Engineer: The target is a Paenibacillus protein containing an RNA polymerase sigma-70 region 2 domain. The site is a mostly helical surface, and the binder is a 66-residue minibinder.

Target sequence: MESRRLLRIEIWVFGTPLSLITLFYSFIFRKDRENMPDPLSRTSASTAGFAEYIEKYSGNIYTLSRLLLGQGAEAEEAAVKSFTELYEPYLRTGCDAQSFSLQCYRECIRHCSLIVQGRKSRIPACLSWEDQLVHALRYGLRLSLTDIGLILRKSLPELKAQIRQMREQLAAHEAAMPTASLSVG

Starting binder: SVSEEFLEKSVEGYLEALDAGDYKKANVLLKYYYIYIYDVPRDKEVAIQELRDVGANDVADLLKKM

The two are predicted to dock like this:
């Protein structure tokens, strides 16, 4: 029987399977909640909005944490905390999708930075932490320089200069290594 | 299906935990939501126990059936 893998019919939308998006909407917008007997409709709408952002942005956040920390428990922790710590601020002020996405990237970077700072072994890297961030956002996630500038609070000229210097540093490091493996590609 | 029910209960439990301020339980539920959706390799018995440790027994029972 060759019916295996047919159950993997998900179509990715921003890193989230489409069938799971449908399940979220069915759960959040059940008919019982659409009726007028629900005094918690404000809370339910806020919860539904947050769940929608998780579905929309979770794939990119998890990819970023893996690029920065490597695959494993630390990357999962950072990705989870990025959303959970935004819940209370979201309930207090709300935010549109663009503002939420920005905050979520910044929270992910903050958690990853804390984890890296706490590591006992500090093997020298070819790129500084700040260069590793730009590398992951630009080449790993393929974000625009404008979006990266918003995430990192850097102007476009600063980012362009940083990328130029980063390429020079990588080229110099590669030239100084007679047979060794490349550091960051 | 059991997989669909697992996802529904994980989301339901996550949202309820967030509303109750139980962020430890919410974090565990969202962690295993991530693991399942992105097909991350994980020891099933460790996952079940972690879910039970935070009081997510209905989700743990569903995972055990999968």
């Amino acid at each position: 029987m060759e019916s295996r893998r047919l159950l993997r019919i998900e179509i990715w939308v921003f890193g989230t399977p489409l069938s799971l998006i449908t399940l979220f909407y069915s759960f959040i917008f059940r008919k019982d909640r659409e009726n007028m007997p629900d005094p918690l409709s404000r809370t339910s709408a806020s919860t539904a909005g947050f769940a929608e952002y998780i579905e929309k942005y979770s794939g990119n956040i998890y990819t970023l944490s893996r690029l920065l920390l490597g695959q494993g428990a630390e990357a999962e922790e950072a990705a989870v905390k990025s959303f959970t710590e935004l819940y209370e601020p979201y309930l207090r002020t709300g935010c549109d999708a663009q503002s939420f996405s920005l905050q979520c990237y910044r929270e992910c970077i903050r958690h990853c930075s804390l984890i890296v700072q706490g590591r006992k072994s500090r093997i020298p890297a070819c790129l500084s932490w700040e260069d590793q961030l730009v590398h992951a956002l630009r080449y790993g996630l393929r974000l625009s320089l404008t979006d990266i500038g918003l995430i990192l609070r850097k102007s476009l000229p600063e980012l362009k200069a940083q990328i130029r210097q980063m390429r020079e540093q990588l080229a110099a490091h590669e030239a100084a290594m007679p047979t060794a493996s490349l550091s960051v590609g | 299906s059991v997989s669909e029910e697992f996802l529904e209960k994980s989301v339901e439990g996550y949202l309820e935990a967030l509303d109750a301020g139980d962020y430890k339980k919410a974090n565990v539920l969202l962690k295993y939501y991530y693991i399942y959706i992105y097909d991350v390799p994980r020891d099933k018995e460790v996952a079940i126990q972690e879910l039970r440790d935070v009081g997510a027994n209905d989700v743990a029972d569903l995972l055990k059936k999968m």

How do they meet?

Analyst: All structures and binding effects here are computed, with none measured. The binder's first helix lies against target Thr47, Ile54 and Tyr87. Its second helix covers target Ser58, Gly59, Tyr62, Ala79, Val80, Phe83 and Thr84, and the following loop reaches target Glu76.

Engineer: Would mutating binder Glu12 to Met and Leu18 to Glu be expected to raise or lower binding?

Analyst: Lower it greatly, most likely. Glu12 has no steady target contact, but Leu18 rests against target Tyr87, and a carboxylate probably suits that aromatic ring poorly. The candidate cannot be placed reliably on the target, and the two effects cannot be separated.

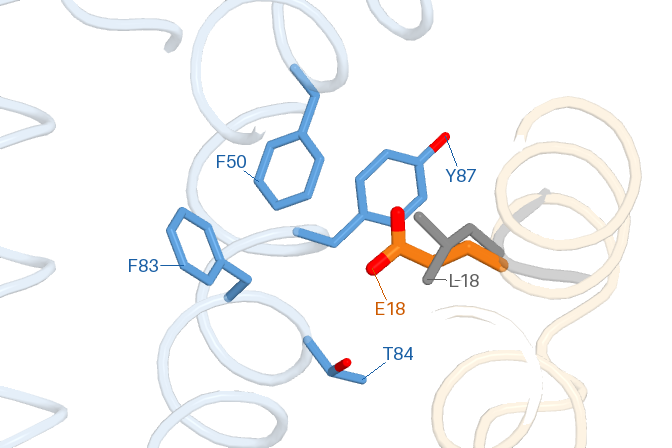
Leu18 to Glu, overlaid on the earlier pose near target Phe83 and Tyr87, with the old side chain gray, the new one orange and target residues blue. Throughout, dashed lines are the polar contacts of just the one model drawn; the text counts only contacts that most of the models share.

Engineer: Is Tyr14 to Gln enhancing, neutral or detrimental for affinity?

Analyst: Strongly detrimental, by prediction. Tyr14, in the first helix, packs against target Ile54. No dependable binding mode emerges with glutamine, which presumably lacks the broad ring surface needed to cover that hydrophobic side chain.

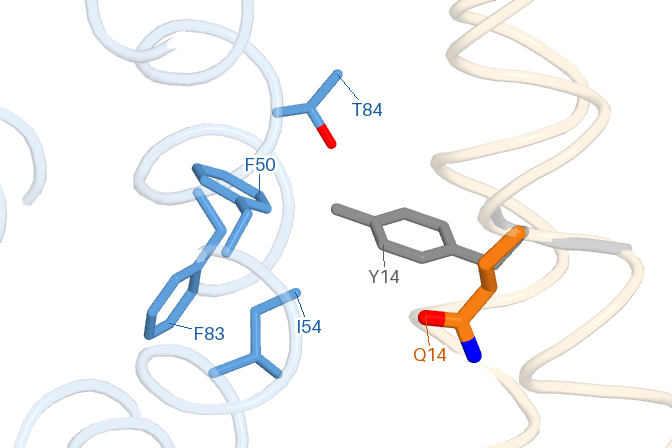
Tyr14 to Gln, overlaid on the earlier pose near target Phe50, Ile54 and Phe83.

Engineer: Is Leu30 to Val better, worse or the same for binding?

Analyst: Far worse, as modelled, with no reliable pose. Leu30 extends from the second helix to target Val80 and Phe83. Valine is also hydrophobic, but it is shorter and branches near the backbone, so it may fail to reach them.

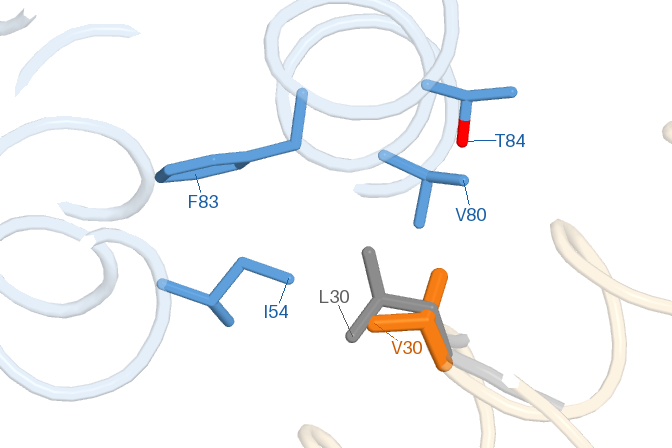
Leu30 to Val, overlaid on the earlier pose near target Val80 and Phe83.

Engineer: Should Leu15 to Val with Arg42 to Ile count as a gain of binding?

Analyst: No, predicted binding is about level. Leu15 touches target Thr47, while valine there also meets target Ala51 and Tyr87. In the loop, isoleucine gives up Arg42's salt bridge to target Glu76. The changes may offset each other, and the starting binder remains the best design so far.

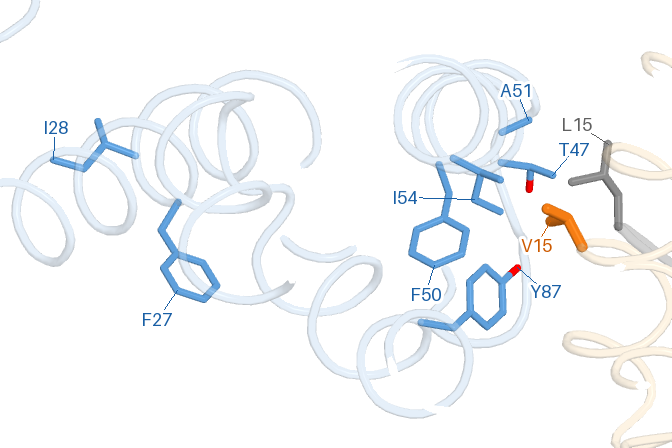
Leu15 to Val, with target Thr47, Ala51 and Tyr87.

Engineer: Up, down or flat: where does binding go with Leu18 to Phe and Tyr38 to Glu?

Analyst: Sharply down, in the prediction. Leu18 contacts target Tyr87, while Tyr38 lies against target Gly59 and Tyr62 and hydrogen-bonds to the Gly59 backbone. Glutamate is unlikely to replace that ring's packing, but the candidate's placement is uncertain and either mutation could be responsible.

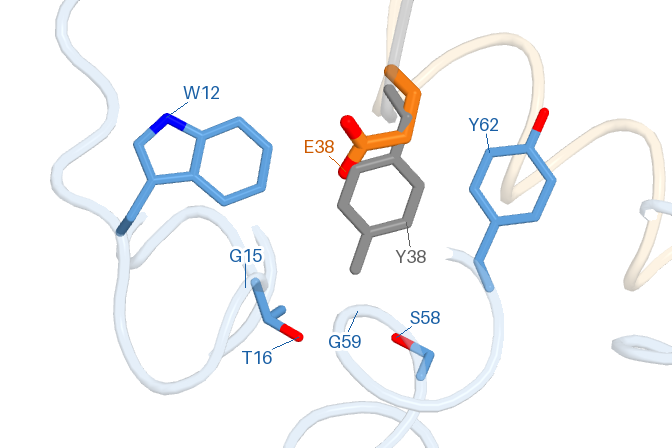
Tyr38 to Glu, overlaid on the earlier pose near target Gly59 and Tyr62.

Engineer: Would Leu18 to Phe alone help or hurt?

Analyst: It is predicted to hurt badly, leaving no trustworthy pose. The space beside target Tyr87 may fit leucine but not a larger, rigid ring. Since this mutation suffices for a large loss, the previous pair says little about Tyr38.

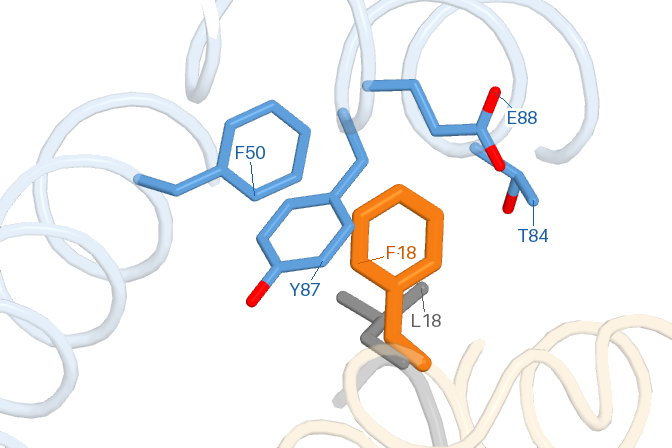
Leu18 to Phe, overlaid on the earlier pose near target Thr84 and Tyr87.

Engineer: Would Leu18 to Val with Leu30 to Tyr raise or lower binding?

Analyst: The expectation is much lower binding, with the new contacts unresolved. The pair shortens the side chain facing target Tyr87 and enlarges the one facing target Val80 and Phe83. Both spots may prefer leucine's shape, though neither change is isolated here.

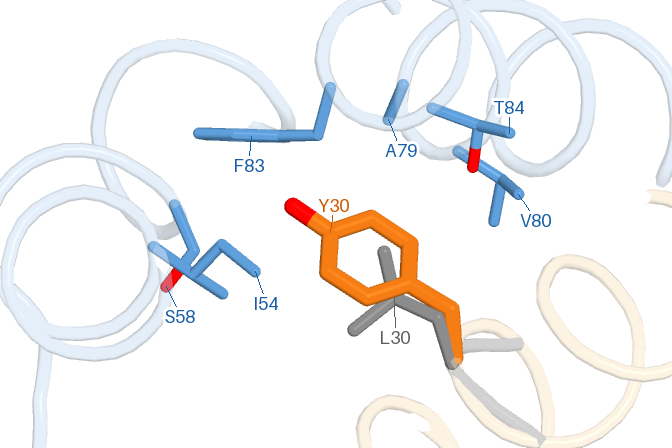
Leu30 to Tyr, overlaid on the earlier pose near target Val80 and Phe83.

Engineer: How would you classify Arg42 to Ile by itself?

Analyst: Detrimental to predicted affinity. Isoleucine cannot form the salt bridge to target Glu76, and the pose becomes uncertain. The same mutation is about neutral alongside Leu15 to Val, which suggests that valine's added packing compensates there.

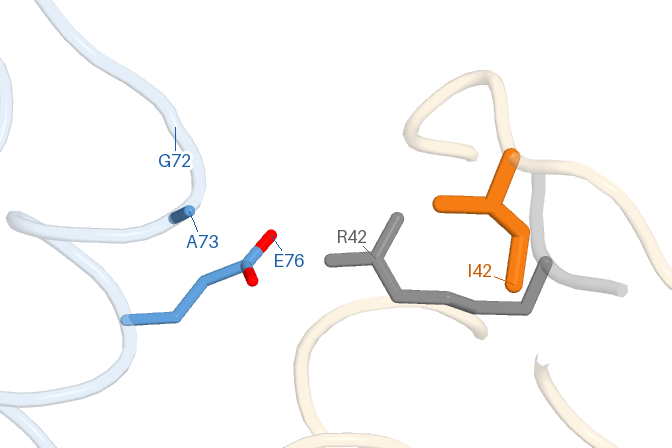
Arg42 to Ile, with target Gly72, Ala73 and Glu76.

Engineer: Is Leu30 to Glu better than the best design so far, worse or the same?

Analyst: Much worse, as computed. No convincing complex forms, plausibly because a charge pressed against target Val80 and Phe83 must shed water without gaining a polar partner.

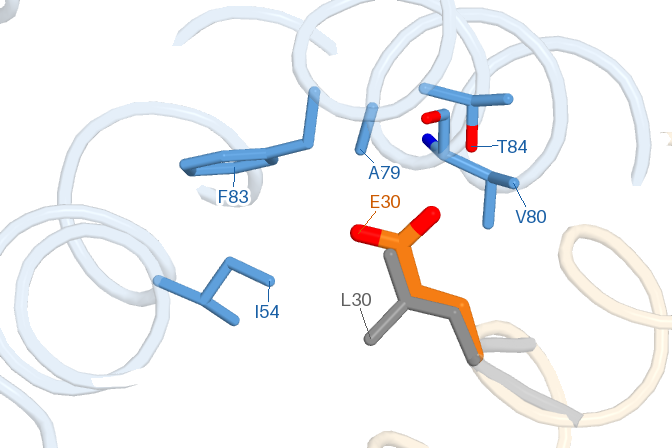
Leu30 to Glu, overlaid on the earlier pose near target Val80 and Phe83.

Engineer: Does Leu7 to Tyr with Leu15 to Tyr gain binding?

Analyst: No, it is predicted to lose a great deal. Leu7 makes no consistent target contact, while Leu15 sits against target Thr47. A bulky ring may crowd position 15, where the smaller valine is tolerated, but with two mutations and no clear pose that is tentative.

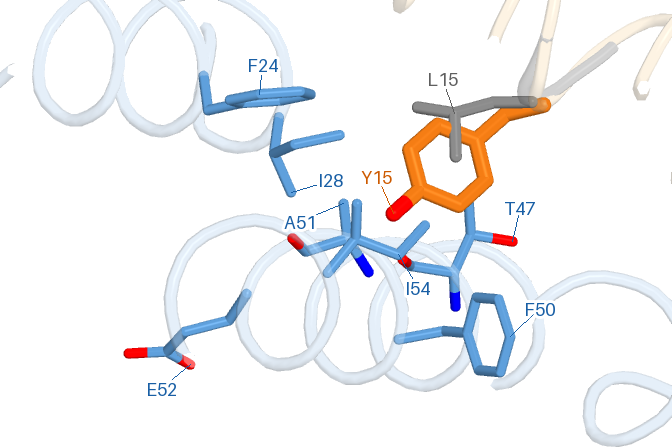
Leu15 to Tyr, overlaid on the earlier pose near target Thr47, Phe50 and Ala51.

Engineer: Up, down or flat for Ile37 to Tyr with Arg42 to His?

Analyst: Modelled binding goes down, and the placement is doubtful. Ile37 has no steady partner on the target. Histidine is shorter than arginine and mostly uncharged, so losing the salt bridge to target Glu76 could explain this, though Tyr37 may contribute.

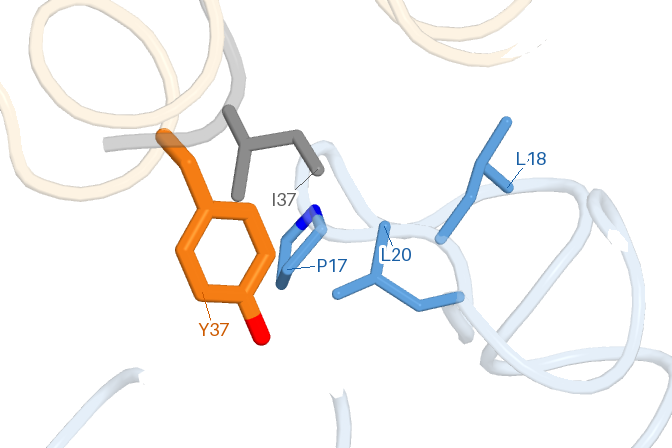
Ile37 to Tyr, with target Pro17, Leu18 and Leu20.

Engineer: Would Glu12 to Lys help or hurt?

Analyst: Neither, really, according to the prediction. The pose shifts, but neither side chain holds a lasting target contact, which may be why reversing the charge matters so little. The mutation is not kept.

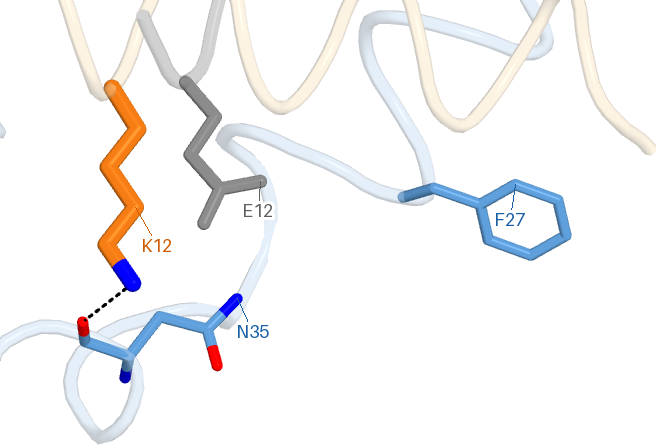
Glu12 to Lys, with target Phe27 and Asn35.

Engineer: Would Val11 to Tyr with Arg42 to Ile raise or lower binding?

Analyst: It is expected to lower it steeply. Val11 has no steady target contact, and the candidate has no settled pose. The drop exceeds that from Arg42 to Ile alone, so beyond the lost bridge to target Glu76, tyrosine may be too large for position 11.

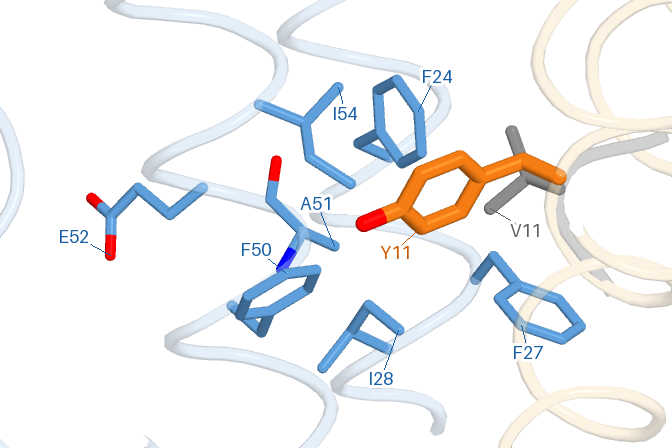
Val11 to Tyr, overlaid on the earlier pose near target Phe50, Ala51 and Ile54.

Engineer: Is Asn27 to Ser with Ile37 to Lys enhancing, neutral or detrimental?

Analyst: Strongly enhancing, by prediction, so this becomes the best design so far and both second-helix mutations carry forward. Asn27 packs against target Val80 and Thr84 and hydrogen-bonds to Thr84, whereas serine only grazes Val80. Lys37 brushes target Glu55 and Ser58, where isoleucine makes no steady contact.

Elsewhere, binder Val11 gains packing against target Ile54, and binder Tyr38 against target Ser58. Binder Tyr34 moves its hydrogen bond from the backbone of target Ser58 to that of Ala79, and binder Tyr23 leaves target Thr84. A smaller residue at 27 may let the helices settle differently, and lysine may complement the acidic Glu55, but neither mutation can be credited alone.

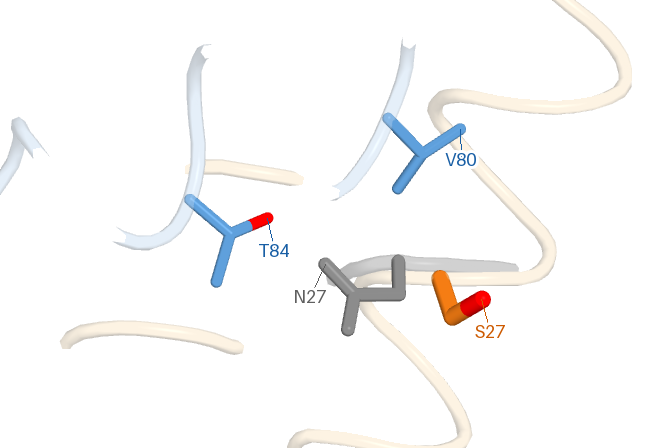
Asn27 to Ser, with target Val80 and Thr84.

Engineer: Against that design, is Asp19 to Gln with Leu30 to Tyr better, worse or the same?

Analyst: Far worse in predicted binding, with no dependable pose. Asp19 both touches and hydrogen-bonds to target Tyr87, and Leu30 covers target Val80 and Phe83. Glutamine could weaken that bond, or tyrosine could disturb that packing.

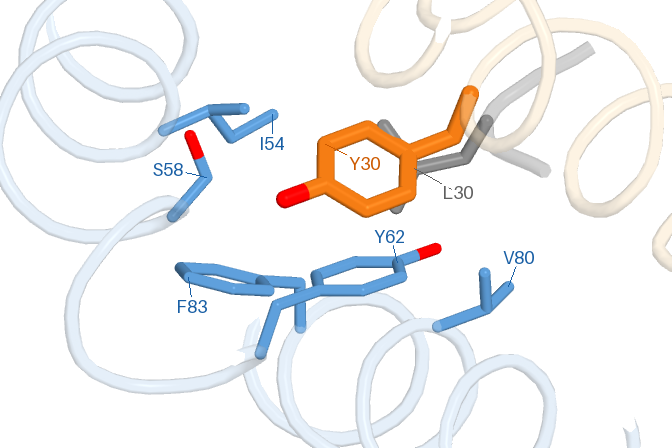
Leu30 to Tyr, with target Ile54, Tyr62, Val80 and Phe83.

Engineer: Is Leu30 to Tyr on its own a gain-of-binding mutation?

Analyst: No, computed binding falls heavily, so the previous loss need not involve Asp19. Tyrosine keeps contact with target Val80 and Phe83, adds Ile54, Ser58 and Ala79, and hydrogen-bonds to Ser58. Among other gains, binder Lys37 forms a salt bridge with target Glu55.

However, binder Tyr34 loses its packing against target Ala79 and Val80, along with its backbone hydrogen bond. The larger ring may displace its neighbour one helical turn away, so extra contacts need not mean a better fit.

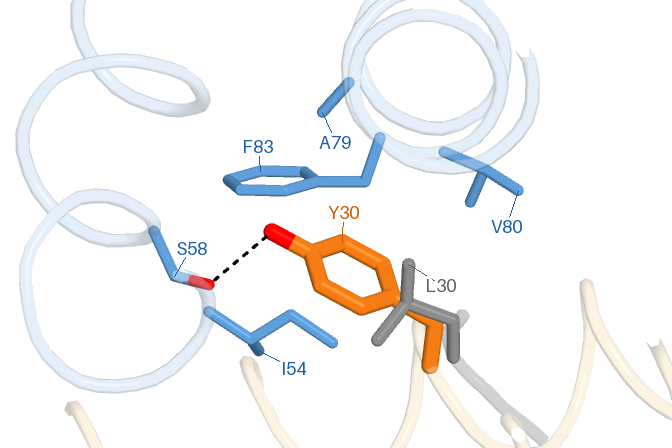
Leu30 to Tyr, with target Ser58, Ala79, Val80 and Phe83.

Engineer: Up, down or flat for Leu30 to Asp with Ile35 to Lys?

Analyst: Far down, as predicted, and the new contacts are unclear. Ile35 only skims target Glu76. Aspartate would bring a short, charged side chain to target Val80 and Phe83, probably the same mismatch as glutamate, although Lys35 may share the blame.

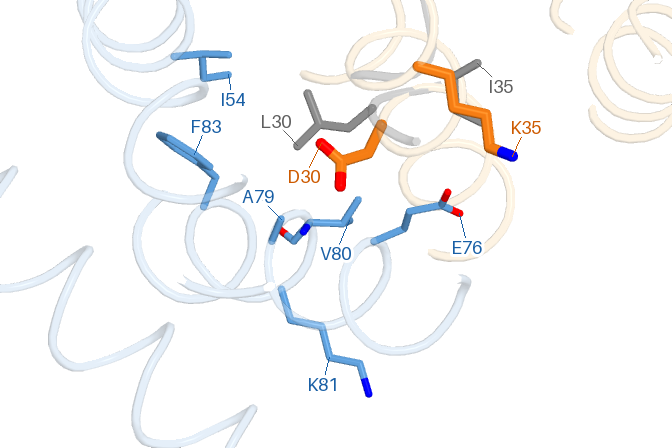
Leu30 to Asp and Ile35 to Lys, overlaid on the earlier pose near target Glu76, Val80 and Phe83.

Engineer: Would Tyr34 to Leu help or hurt?

Analyst: It is predicted to help, and it is kept. Tyr34 contacts target Ser58, Tyr62, Ala79 and Val80 and hydrogen-bonds to the Ala79 backbone. Leucine retains only Tyr62, while binder Lys31 gains packing against target Glu76. A smaller hydrophobic side chain may seat the helix more comfortably, but the contacts alone do not explain the gain.

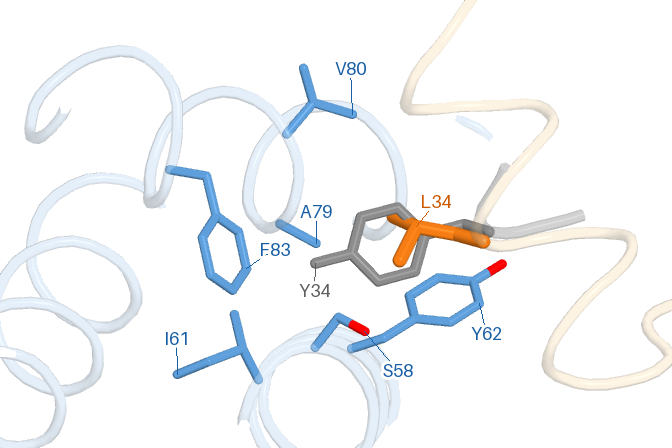
Tyr34 to Leu, with target Ser58, Tyr62, Ala79 and Val80.

Engineer: Which candidate ranks best overall?

Analyst: The one carrying Asn27 to Ser, Tyr34 to Leu and Ile37 to Lys. It is predicted to bind far better than the start, with a confidently modelled interface.

Its sequence: SVSEEFLEKSVEGYLEALDAGDYKKASVLLKYYLIYKYDVPRDKEVAIQELRDVGANDVADLLKKM

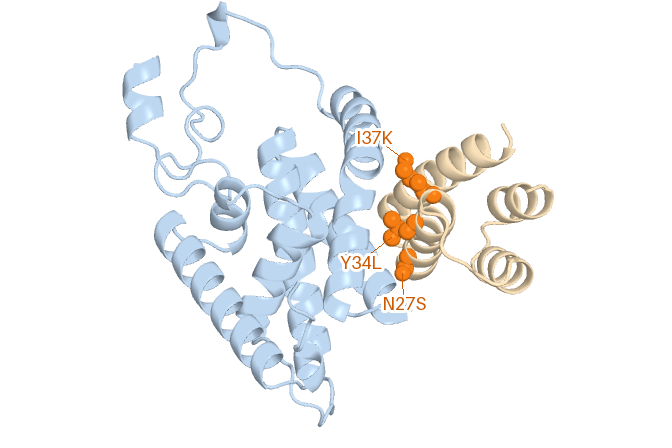
The final complex, with the target pale blue, the binder pale orange and the side chains that differ from the start as orange spheres.

Engineer: What does this target want from a binder?

Analyst: The predictions favor closely sized hydrophobic side chains supported by a few polar links. On the first helix, Val11, Tyr14 and Leu15 cover the patch around target Ala51 and Ile54, with Tyr14 also hydrogen-bonding to target Thr84, while Leu18 and Asp19 hold target Tyr87. On the second, Leu30 fits target Val80 and Phe83, and Leu34 and Tyr38 meet target Tyr62. In the loop, Arg42 pairs with target Glu76.

The clearest preferences are for tyrosine at binder position 14, leucine at 18, 30 and 34, and a long, positive side chain at 42. Ser27 and Lys37 are favored as a pair, while the roles of Asp19 and Tyr38 rest mainly on their contacts. The predictions argue against shrinking or enlarging Leu30, making it acidic, or putting phenylalanine at 18, and less firmly against bulky rings at 11 and 15.